The antibody covered a partly helical face of a response regulator from the Terrabacteria group. On one side, loops presented acidic side chains around a proline. On the other, helices carried leucines, isoleucines and valines among charged residues, many of them basic. Every structure and every effect on binding described here came from a prediction model, not from measurement.

Target: MKSYKILVADDETSIRTMLEMILSADGHEVISVSDGRETLEYLKNNTPDAILLDVRMPDISGLEICSRVKRVSRLKNVPVILLTAMDDQQTQREAKLARADGIIYKPLSGKNLRTRVRSIIEGTAQGFEPEP

Starting antibody Fv: VH: QVQLQESGGGLVQPRGSLKLSCAASGFTFSDSYMNWVRQAPGKGLEWVARIKTKSKNYATYYADSVRDRFTISRDDSQSMLYLQMNNLKTEDTGIYYCVRTGGSGAFDYWGQGTTLTVSS VL: DIQLTQSPSSLAVSAGEKVTMNCKSSQNITLEDLDMGFLAWYRQKPGQSPKLLIYWTDTRYSGVPDRFTGSGSGTDFTLTISSVQAEDLAVYYCKQSAKGYTFGGGTKLEIK

Folding the sequences together gives this model.
Amino acid sequence: MKSYKILVADDETSIRTMLEMILSADGHEVISVSDGRETLEYLKNNTPDAILLDVRMPDISGLEICSRVKRVSRLKNVPVILLTAMDDQQTQREAKLARADGIIYKPLSGKNLRTRVRSIIEGTAQGFEPEP
Amino acid sequence: QVQLQESGGGLVQPRGSLKLSCAASGFTFSDSYMNWVRQAPGKGLEWVARIKTKSKNYATYYADSVRDRFTISRDDSQSMLYLQMNNLKTEDTGIYYCVRTGGSGAFDYWGQGTTLTVSS
Amino acid sequence: DIQLTQSPSSLAVSAGEKVTMNCKSSQNITLEDLDMGFLAWYRQKPGQSPKLLIYWTDTRYSGVPDRFTGSGSGTDFTLTISSVQAEDLAVYYCKQSAKGYTFGGGTKLEIK
Repeated sequence: MKSYKILVADDETSIRTMLEMILSADGHEVISVSDGRETLEYLKNNTPDAILLDVRMPDISGLEICSRVKRVSRLKNVPVILLTAMDDQQTQREAKLARADGIIYKPLSGKNLRTRVRSIIEGTAQGFEPEP
Repeated sequence: QVQLQESGGGLVQPRGSLKLSCAASGFTFSDSYMNWVRQAPGKGLEWVARIKTKSKNYATYYADSVRDRFTISRDDSQSMLYLQMNNLKTEDTGIYYCVRTGGSGAFDYWGQGTTLTVSS
Repeated sequence: DIQLTQSPSSLAVSAGEKVTMNCKSSQNITLEDLDMGFLAWYRQKPGQSPKLLIYWTDTRYSGVPDRFTGSGSGTDFTLTISSVQAEDLAVYYCKQSAKGYTFGGGTKLEIK
């Protein structure tokens, strides 16, 4: 299976550790960062194959970073998958307005996470869940 | 919606001490970096201190002008921000604002301010 | 240490006029690969606390009228008010967040 370089941004250490473990087990190279500023510093000189991005970071929200990434020609085609505990219509609308490629809701599960991330990166599944 | 309300200002003699408080509501306080910014009478704005979140071990940062005299702290369970000010100087006189770093990375909400006067 | 110099220190204009004010940084505060300047603008009306207007050089904060426009890169930044209204009487501050936090000295805008 193809290996991807995935940037993971989440301010909670336990979430970062879990994402590293799960995605590395699927063969990916994982770069993890702990806030919005670190995310921007990595993206300054690097182009990952995908970005998993926590919505609620204390300095710069994942929504703001996603919007900015999608304005930069080097990065605009990099899949951005937002991570959030908030499963509601407003959060889904905000993610689409920021031009995110998908949403994954916390709490995370290992098998579902690996499959969903790979499917979104490869364009074989919807990045957003249908509304009820 | 978001509200920040400072209290504890007053008149203090030089070398005195005072503790400012800020009550926060309308947002998840524990998810935000918090700051103090001050403004001397008729002057501009000066950032004073910042405290980060639990995920950053509540790391603190200070302007050089207040380092070792001021201590920023927070109580996430009560949504309170504090500034302990020791060895006060006349140049510390001004309005002190409680300030949130928002998801924009900028200071998106400011309290009304509380006034400190350091005068002999 | 990054210093911000604002100009002019004060100005007076009639309602409806266009106003331009400048903020110059002592160091580059733009991540040029990302086209992101760590520069924000705040408005402080008389007797009030500051309010955020513009962040990341050119992004209007929620609820800010479109007559406010931020621009610039590197070390040179501009706030423009396209048609000044009476309520725009205030002091305007720029702030950098590239290395610590530094405010400019302010530009006082008066309305005739």

Numbering is sequential along each chain. Antibody residues are labelled heavy or light, and unlabelled residues belong to the target. At the start, the heavy chain lay over the loops bearing D11, D35 and P58, while the light chain met the helices around L40 and R68.

The first mutant combined heavy T53→S with light F38→L. The threonine, in CDR-H2, had rested on P58, and the phenylalanine, in CDR-L1, on R37 and L40. The pair ranked far lower than the starting design. Serine only grazed P58 and leucine only grazed R37, suggesting a loss of nonpolar packing, although the cost could not be divided between them.

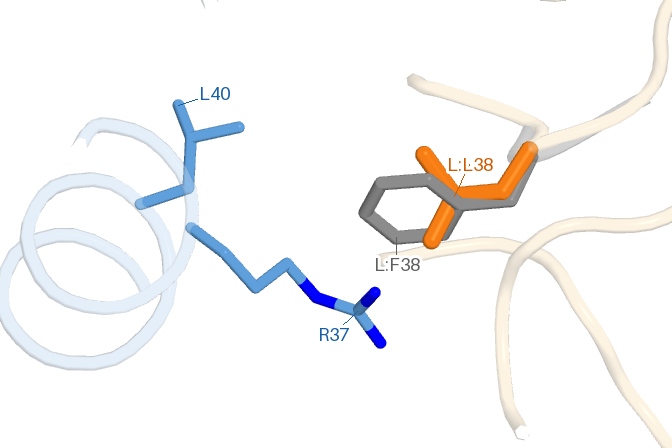
Light F38→L beside R37 and L40, with the old side chain gray, the new one orange and target residues blue. Each close-up shows one of several predicted models, with close polar atoms joined by dashes; the text follows the consensus of the predictions, so the two can differ.

Light D35→T replaced a CDR-L1 aspartate whose backbone hydrogen-bonded to R68. Predicted affinity hardly changed, and the starting design was kept. Threonine made no lasting target contact, while light L34 gained one with V72, which may have offset the lost bond.

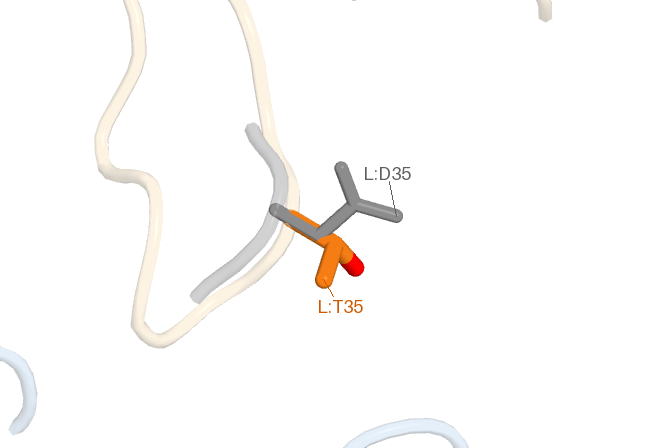
Light D35→T, with no target residue near enough to be drawn.

Heavy G103→N was paired with light L34→Y. The CDR-H3 glycine had formed a backbone-to-backbone hydrogen bond with S61, and the leucine had lain against L40, L43 and K44. By the model, this mutant was far less likely to bind. It could not be placed reliably on the target, so no new contacts explained the result. Either larger side chain might have crowded the interface.

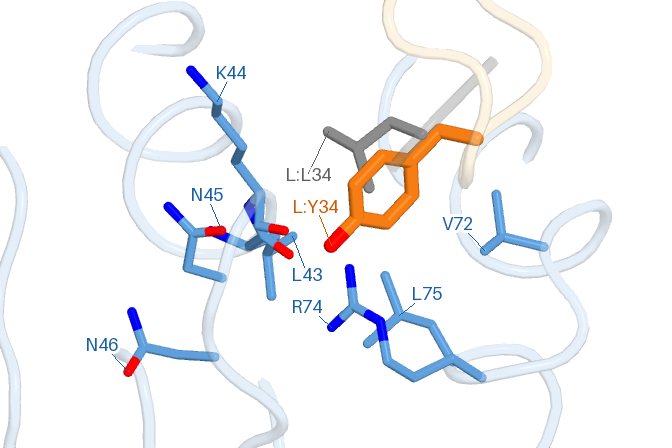
Light L34→Y laid onto the earlier design's pose, near L43, K44, V72, R74 and L75.

In another mutant, heavy K56→H accompanied heavy T101→N. The lysine had hydrogen-bonded to S34 and formed salt bridges with D35 and E38, whereas the threonine only brushed P58 and D59. The combination was computed to be strongly unfavorable. Histidine still bonded to S34 but made neither salt bridge, and asparagine scarcely reached P58. Heavy Y33 gained a hydrogen bond to D35, and heavy S55 lost its packing against D11. Removing a positive charge from this acidic patch was a plausible cause, though it was not tested alone.

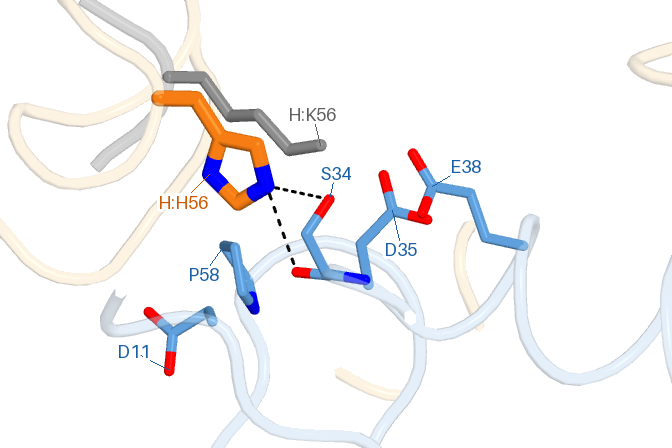
Heavy K56→H among D11, S34, D35, E38 and P58.

Heavy T53→R, by itself, changed the threonine that rested on P58. It ranked lower than the starting design. Yet arginine kept that contact and added salt bridges to D11 and E12, so the contacts did not explain the outcome. Perhaps desolvating and immobilizing a long charged side chain cost more than the bridges returned.

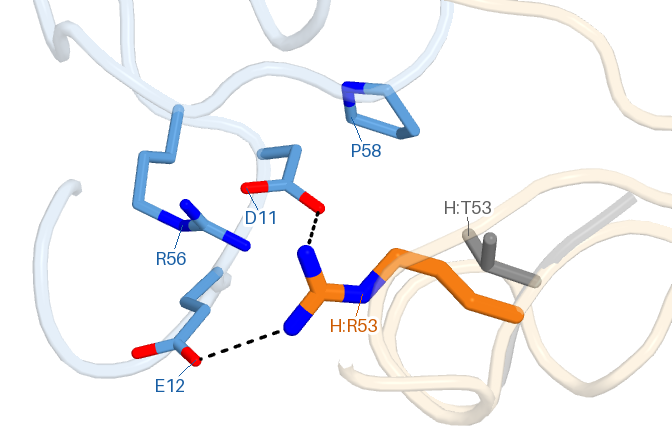
Heavy T53→R beside D11, E12, R56 and P58.

Heavy S55→T and light D35→E each added one carbon. The serine had hydrogen-bonded to both the side chain and the backbone of D11, and the aspartate's backbone to R68. Together they were expected to enhance affinity, and this mutant became the best design so far. Threonine stayed against D11 but kept only the side-chain bond, while glutamate made little contact with R68. Heavy G105 also lost its backbone bond to D59, and heavy K56 its packing against S34. These thinner contacts offered no explanation for the gain.

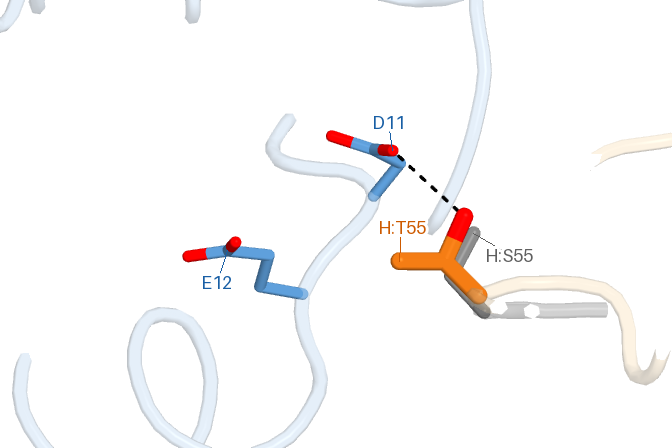
Heavy S55→T next to D11 and E12.

On that new background, heavy Y33→S was combined with heavy T53→I. The CDR-H1 tyrosine had covered P58 and D59, and the threonine had touched P58. The mutant ranked about level with the best design so far and was not retained. Serine hydrogen-bonded to D59, and isoleucine maintained the contact with P58. Heavy T101 settled against D59, and backbone bonds formed from heavy G105 to D59 and from light E35 to R68. These additions may have compensated for the missing ring.

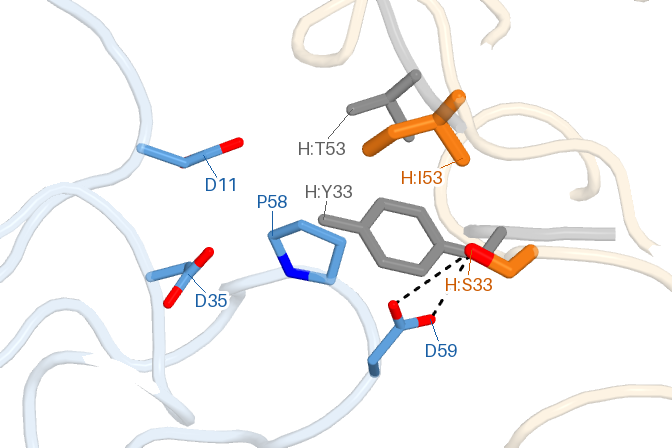
Heavy Y33→S and heavy T53→I with D11, D35, P58 and D59.

Heavy Y33→P altered the same tyrosine, this time alongside heavy T101→M, at a residue that lightly touched P58 and D59. A large reduction in affinity was predicted. Proline reached P58 but not D59, methionine found no steady partner, and heavy K56 lost its salt bridge to E38. Proline can neither span the site like tyrosine nor donate a hydrogen bond like serine, and it may have distorted the loop, but the methionine could also have been responsible.

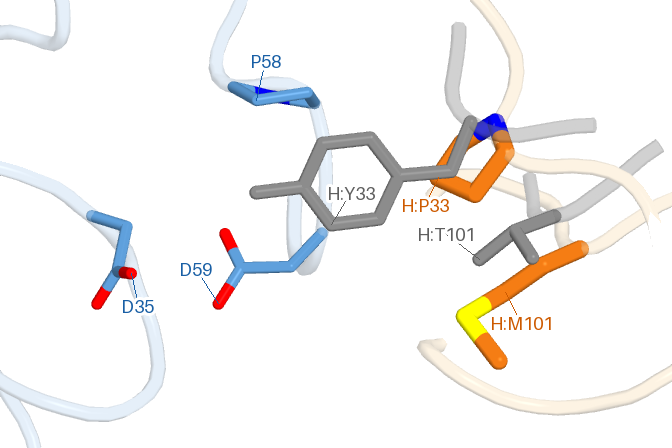
Heavy Y33→P and heavy T101→M near D35, P58 and D59.

Light D33→S came with light W56→T. In the best design so far, the aspartate formed a salt bridge with R74, while the CDR-L2 tryptophan lay against I60 and R68 and bonded to R68 through its backbone. The substitutions were computed to be unfavorable. Serine touched K44, and threonine hydrogen-bonded to R68 without replacing the ring's packing. Light L34 lost contact with L43 and K44, and heavy T55 lost its bond to D11. Although backbone bonds returned at heavy G105 and light E35, the loss of nonpolar contact probably outweighed them.

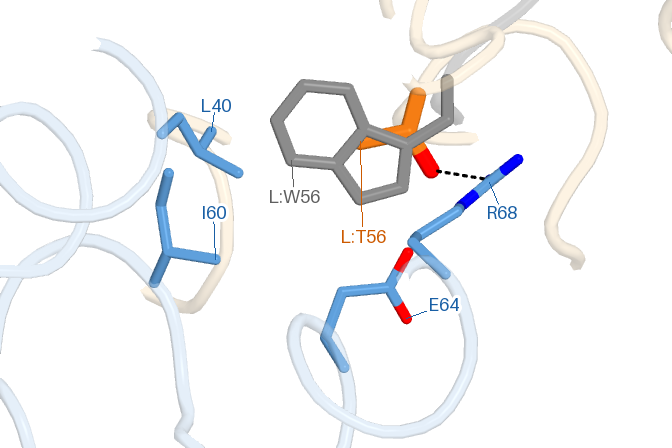
Light W56→T with L40, I60, E64 and R68.

Heavy S104→D changed a CDR-H3 serine that only skimmed E64. The model judged this mutant less likely to bind. Aspartate made marginal contact with D59, and light D58 lost its salt bridge to R71. Repulsion from the acidic D59 and E64 was a likely reason.

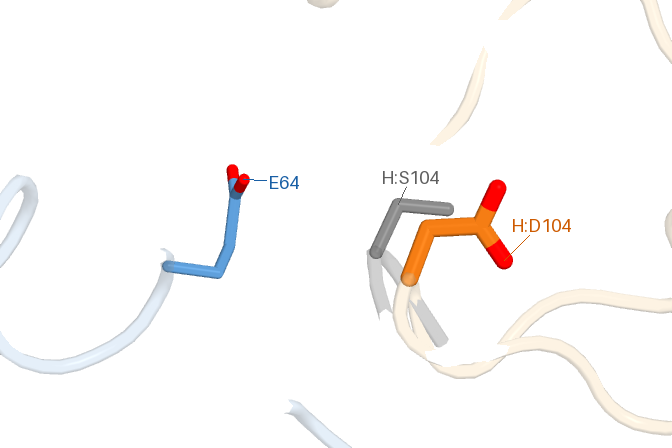
Heavy S104→D near E64.

Light D33→Y exchanged the aspartate paired with R74 for an aromatic residue. It ranked higher and was carried forward. Tyrosine lay against L43, K44 and L75 and hydrogen-bonded to the backbone of L40. Light L34 traded L43 and K44 for R68, light L31 reached L40, and heavy G105 regained its bond to D59. The ring appeared to suit this nonpolar patch well enough to outweigh the lost salt bridges, both its predecessor's with R74 and that of light D58 with R71.

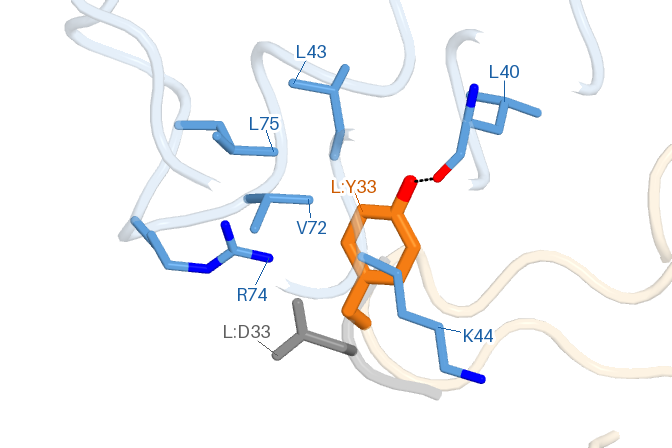
Light D33→Y among L40, L43, K44, V72, R74 and L75.

Light L34→V and light A98→G shortened two side chains. The leucine now touched L40 and R68, and the CDR-L3 alanine bonded to R37 through its backbone. The pair was expected to reduce affinity. Both new residues kept these contacts, and several hydrogen bonds appeared, including one from the valine backbone to R68. However, packing was lost between heavy Y33 and D59, heavy T53 and P58, and light Y55 and E64, suggesting a looser overall fit.

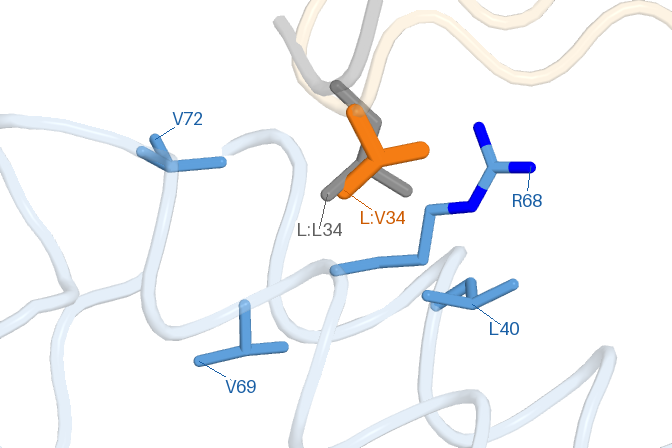
Light L34→V beside L40, R68, V69 and V72.

Heavy T53→V was combined with light F38→W. The threonine rested on P58, and the phenylalanine by now lay against R37 alone. This mutant was computed to be favorable and became the best design so far. Valine preserved the P58 contact, while tryptophan spanned R37, L40 and I60. Light L34 reached V69, light E35 bonded to R68, and light D58 recovered its bridge to R71, although light A98 lost its bond to R37. The broader ring may have filled the interface better, and valine offered threonine's shape without its hydroxyl, but neither effect was isolated.

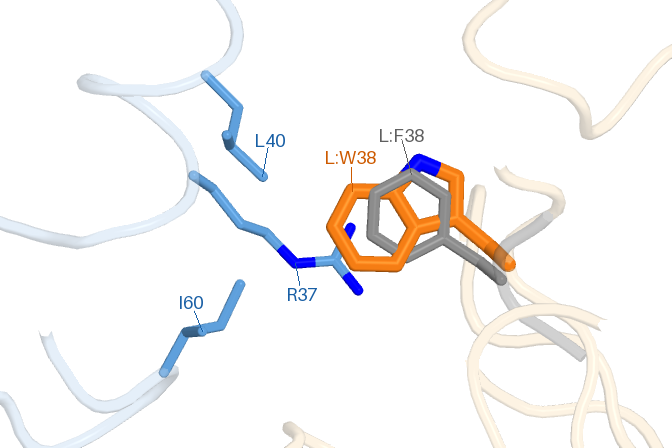
Light F38→W with R37, L40 and I60.

Heavy G105→S and light S97→H changed residues whose backbones bonded to D59 and R37, respectively. The ranking was essentially unchanged, and neither substitution was kept. Serine hydrogen-bonded to the backbone of D59, histidine preserved the backbone bond to R37, and light A98 regained its own. Keeping the same partners probably accounted for the tolerance.

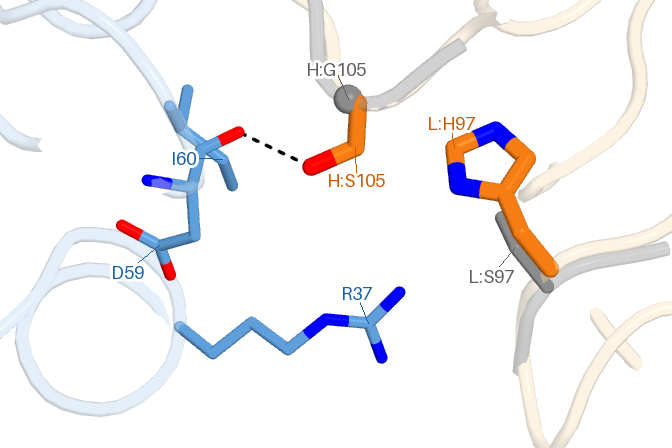
Heavy G105→S and light S97→H near R37, D59 and I60.

Light S97→H, at the serine bonded to R37, was also tried with heavy S32→Y, at a position without a stable target contact. This pair was computed to be about neutral and was not adopted. Tyrosine found no partner either, while the histidine and light A98 again bonded to R37 through their backbones. Side-chain identity seemed to matter little at either substituted position.

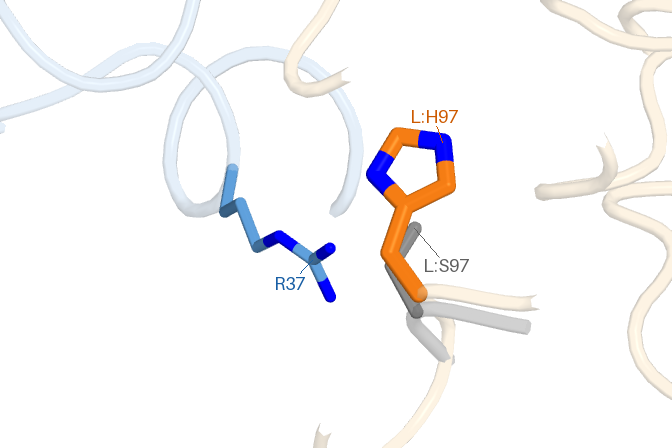
Light S97→H beside R37.

The best design overall carried heavy T53→V, heavy S55→T, light D33→Y, light D35→E and light F38→W. It ranked far higher than the start, and its interface was predicted with confidence.

Final antibody Fv: VH: QVQLQESGGGLVQPRGSLKLSCAASGFTFSDSYMNWVRQAPGKGLEWVARIKVKTKNYATYYADSVRDRFTISRDDSQSMLYLQMNNLKTEDTGIYYCVRTGGSGAFDYWGQGTTLTVSS VL: DIQLTQSPSSLAVSAGEKVTMNCKSSQNITLEYLEMGWLAWYRQKPGQSPKLLIYWTDTRYSGVPDRFTGSGSGTDFTLTISSVQAEDLAVYYCKQSAKGYTFGGGTKLEIK

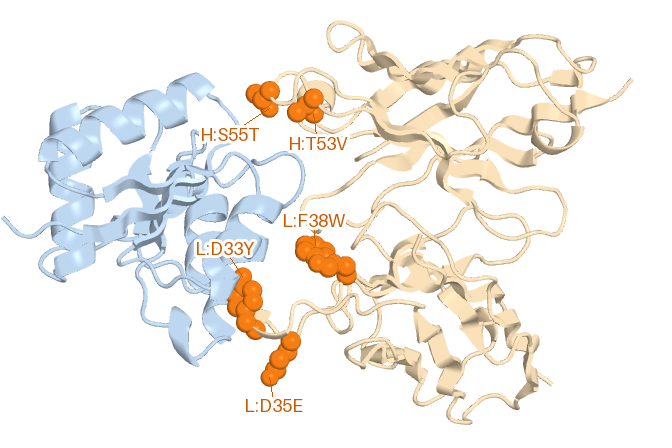
The whole final complex, with the target pale blue, the antibody pale orange and the side chains that differ from the start as orange spheres.

Over the target's helices, the predictions favored broad aromatic and nonpolar side chains: tyrosine at light 33 against L43, K44 and L75, tryptophans at light 38 and light 56 around I60, and leucine at light 34. Light D58 supplied a negative charge for R68 and R71, and light Y55 a hydrogen bond to E64. Over the loops, they favored a branched, uncharged residue at heavy 53 against P58, a hydroxyl at heavy 55 for D11, lysine at heavy 56 for D35, and a residue at heavy 33 able to engage D59. Heavy G103 and heavy G105 provided backbone hydrogen bonds.

The predictions disfavored arginine at heavy 53 and aspartate at heavy 104. With less certainty, because the substitutions came in pairs, they also disfavored shrinking the light chain's packing residues, replacing heavy K56, placing proline at heavy 33, and enlarging heavy G103 together with light L34. Extra hydrogen bonds or salt bridges did not by themselves ensure higher predicted affinity, especially when packing was lost.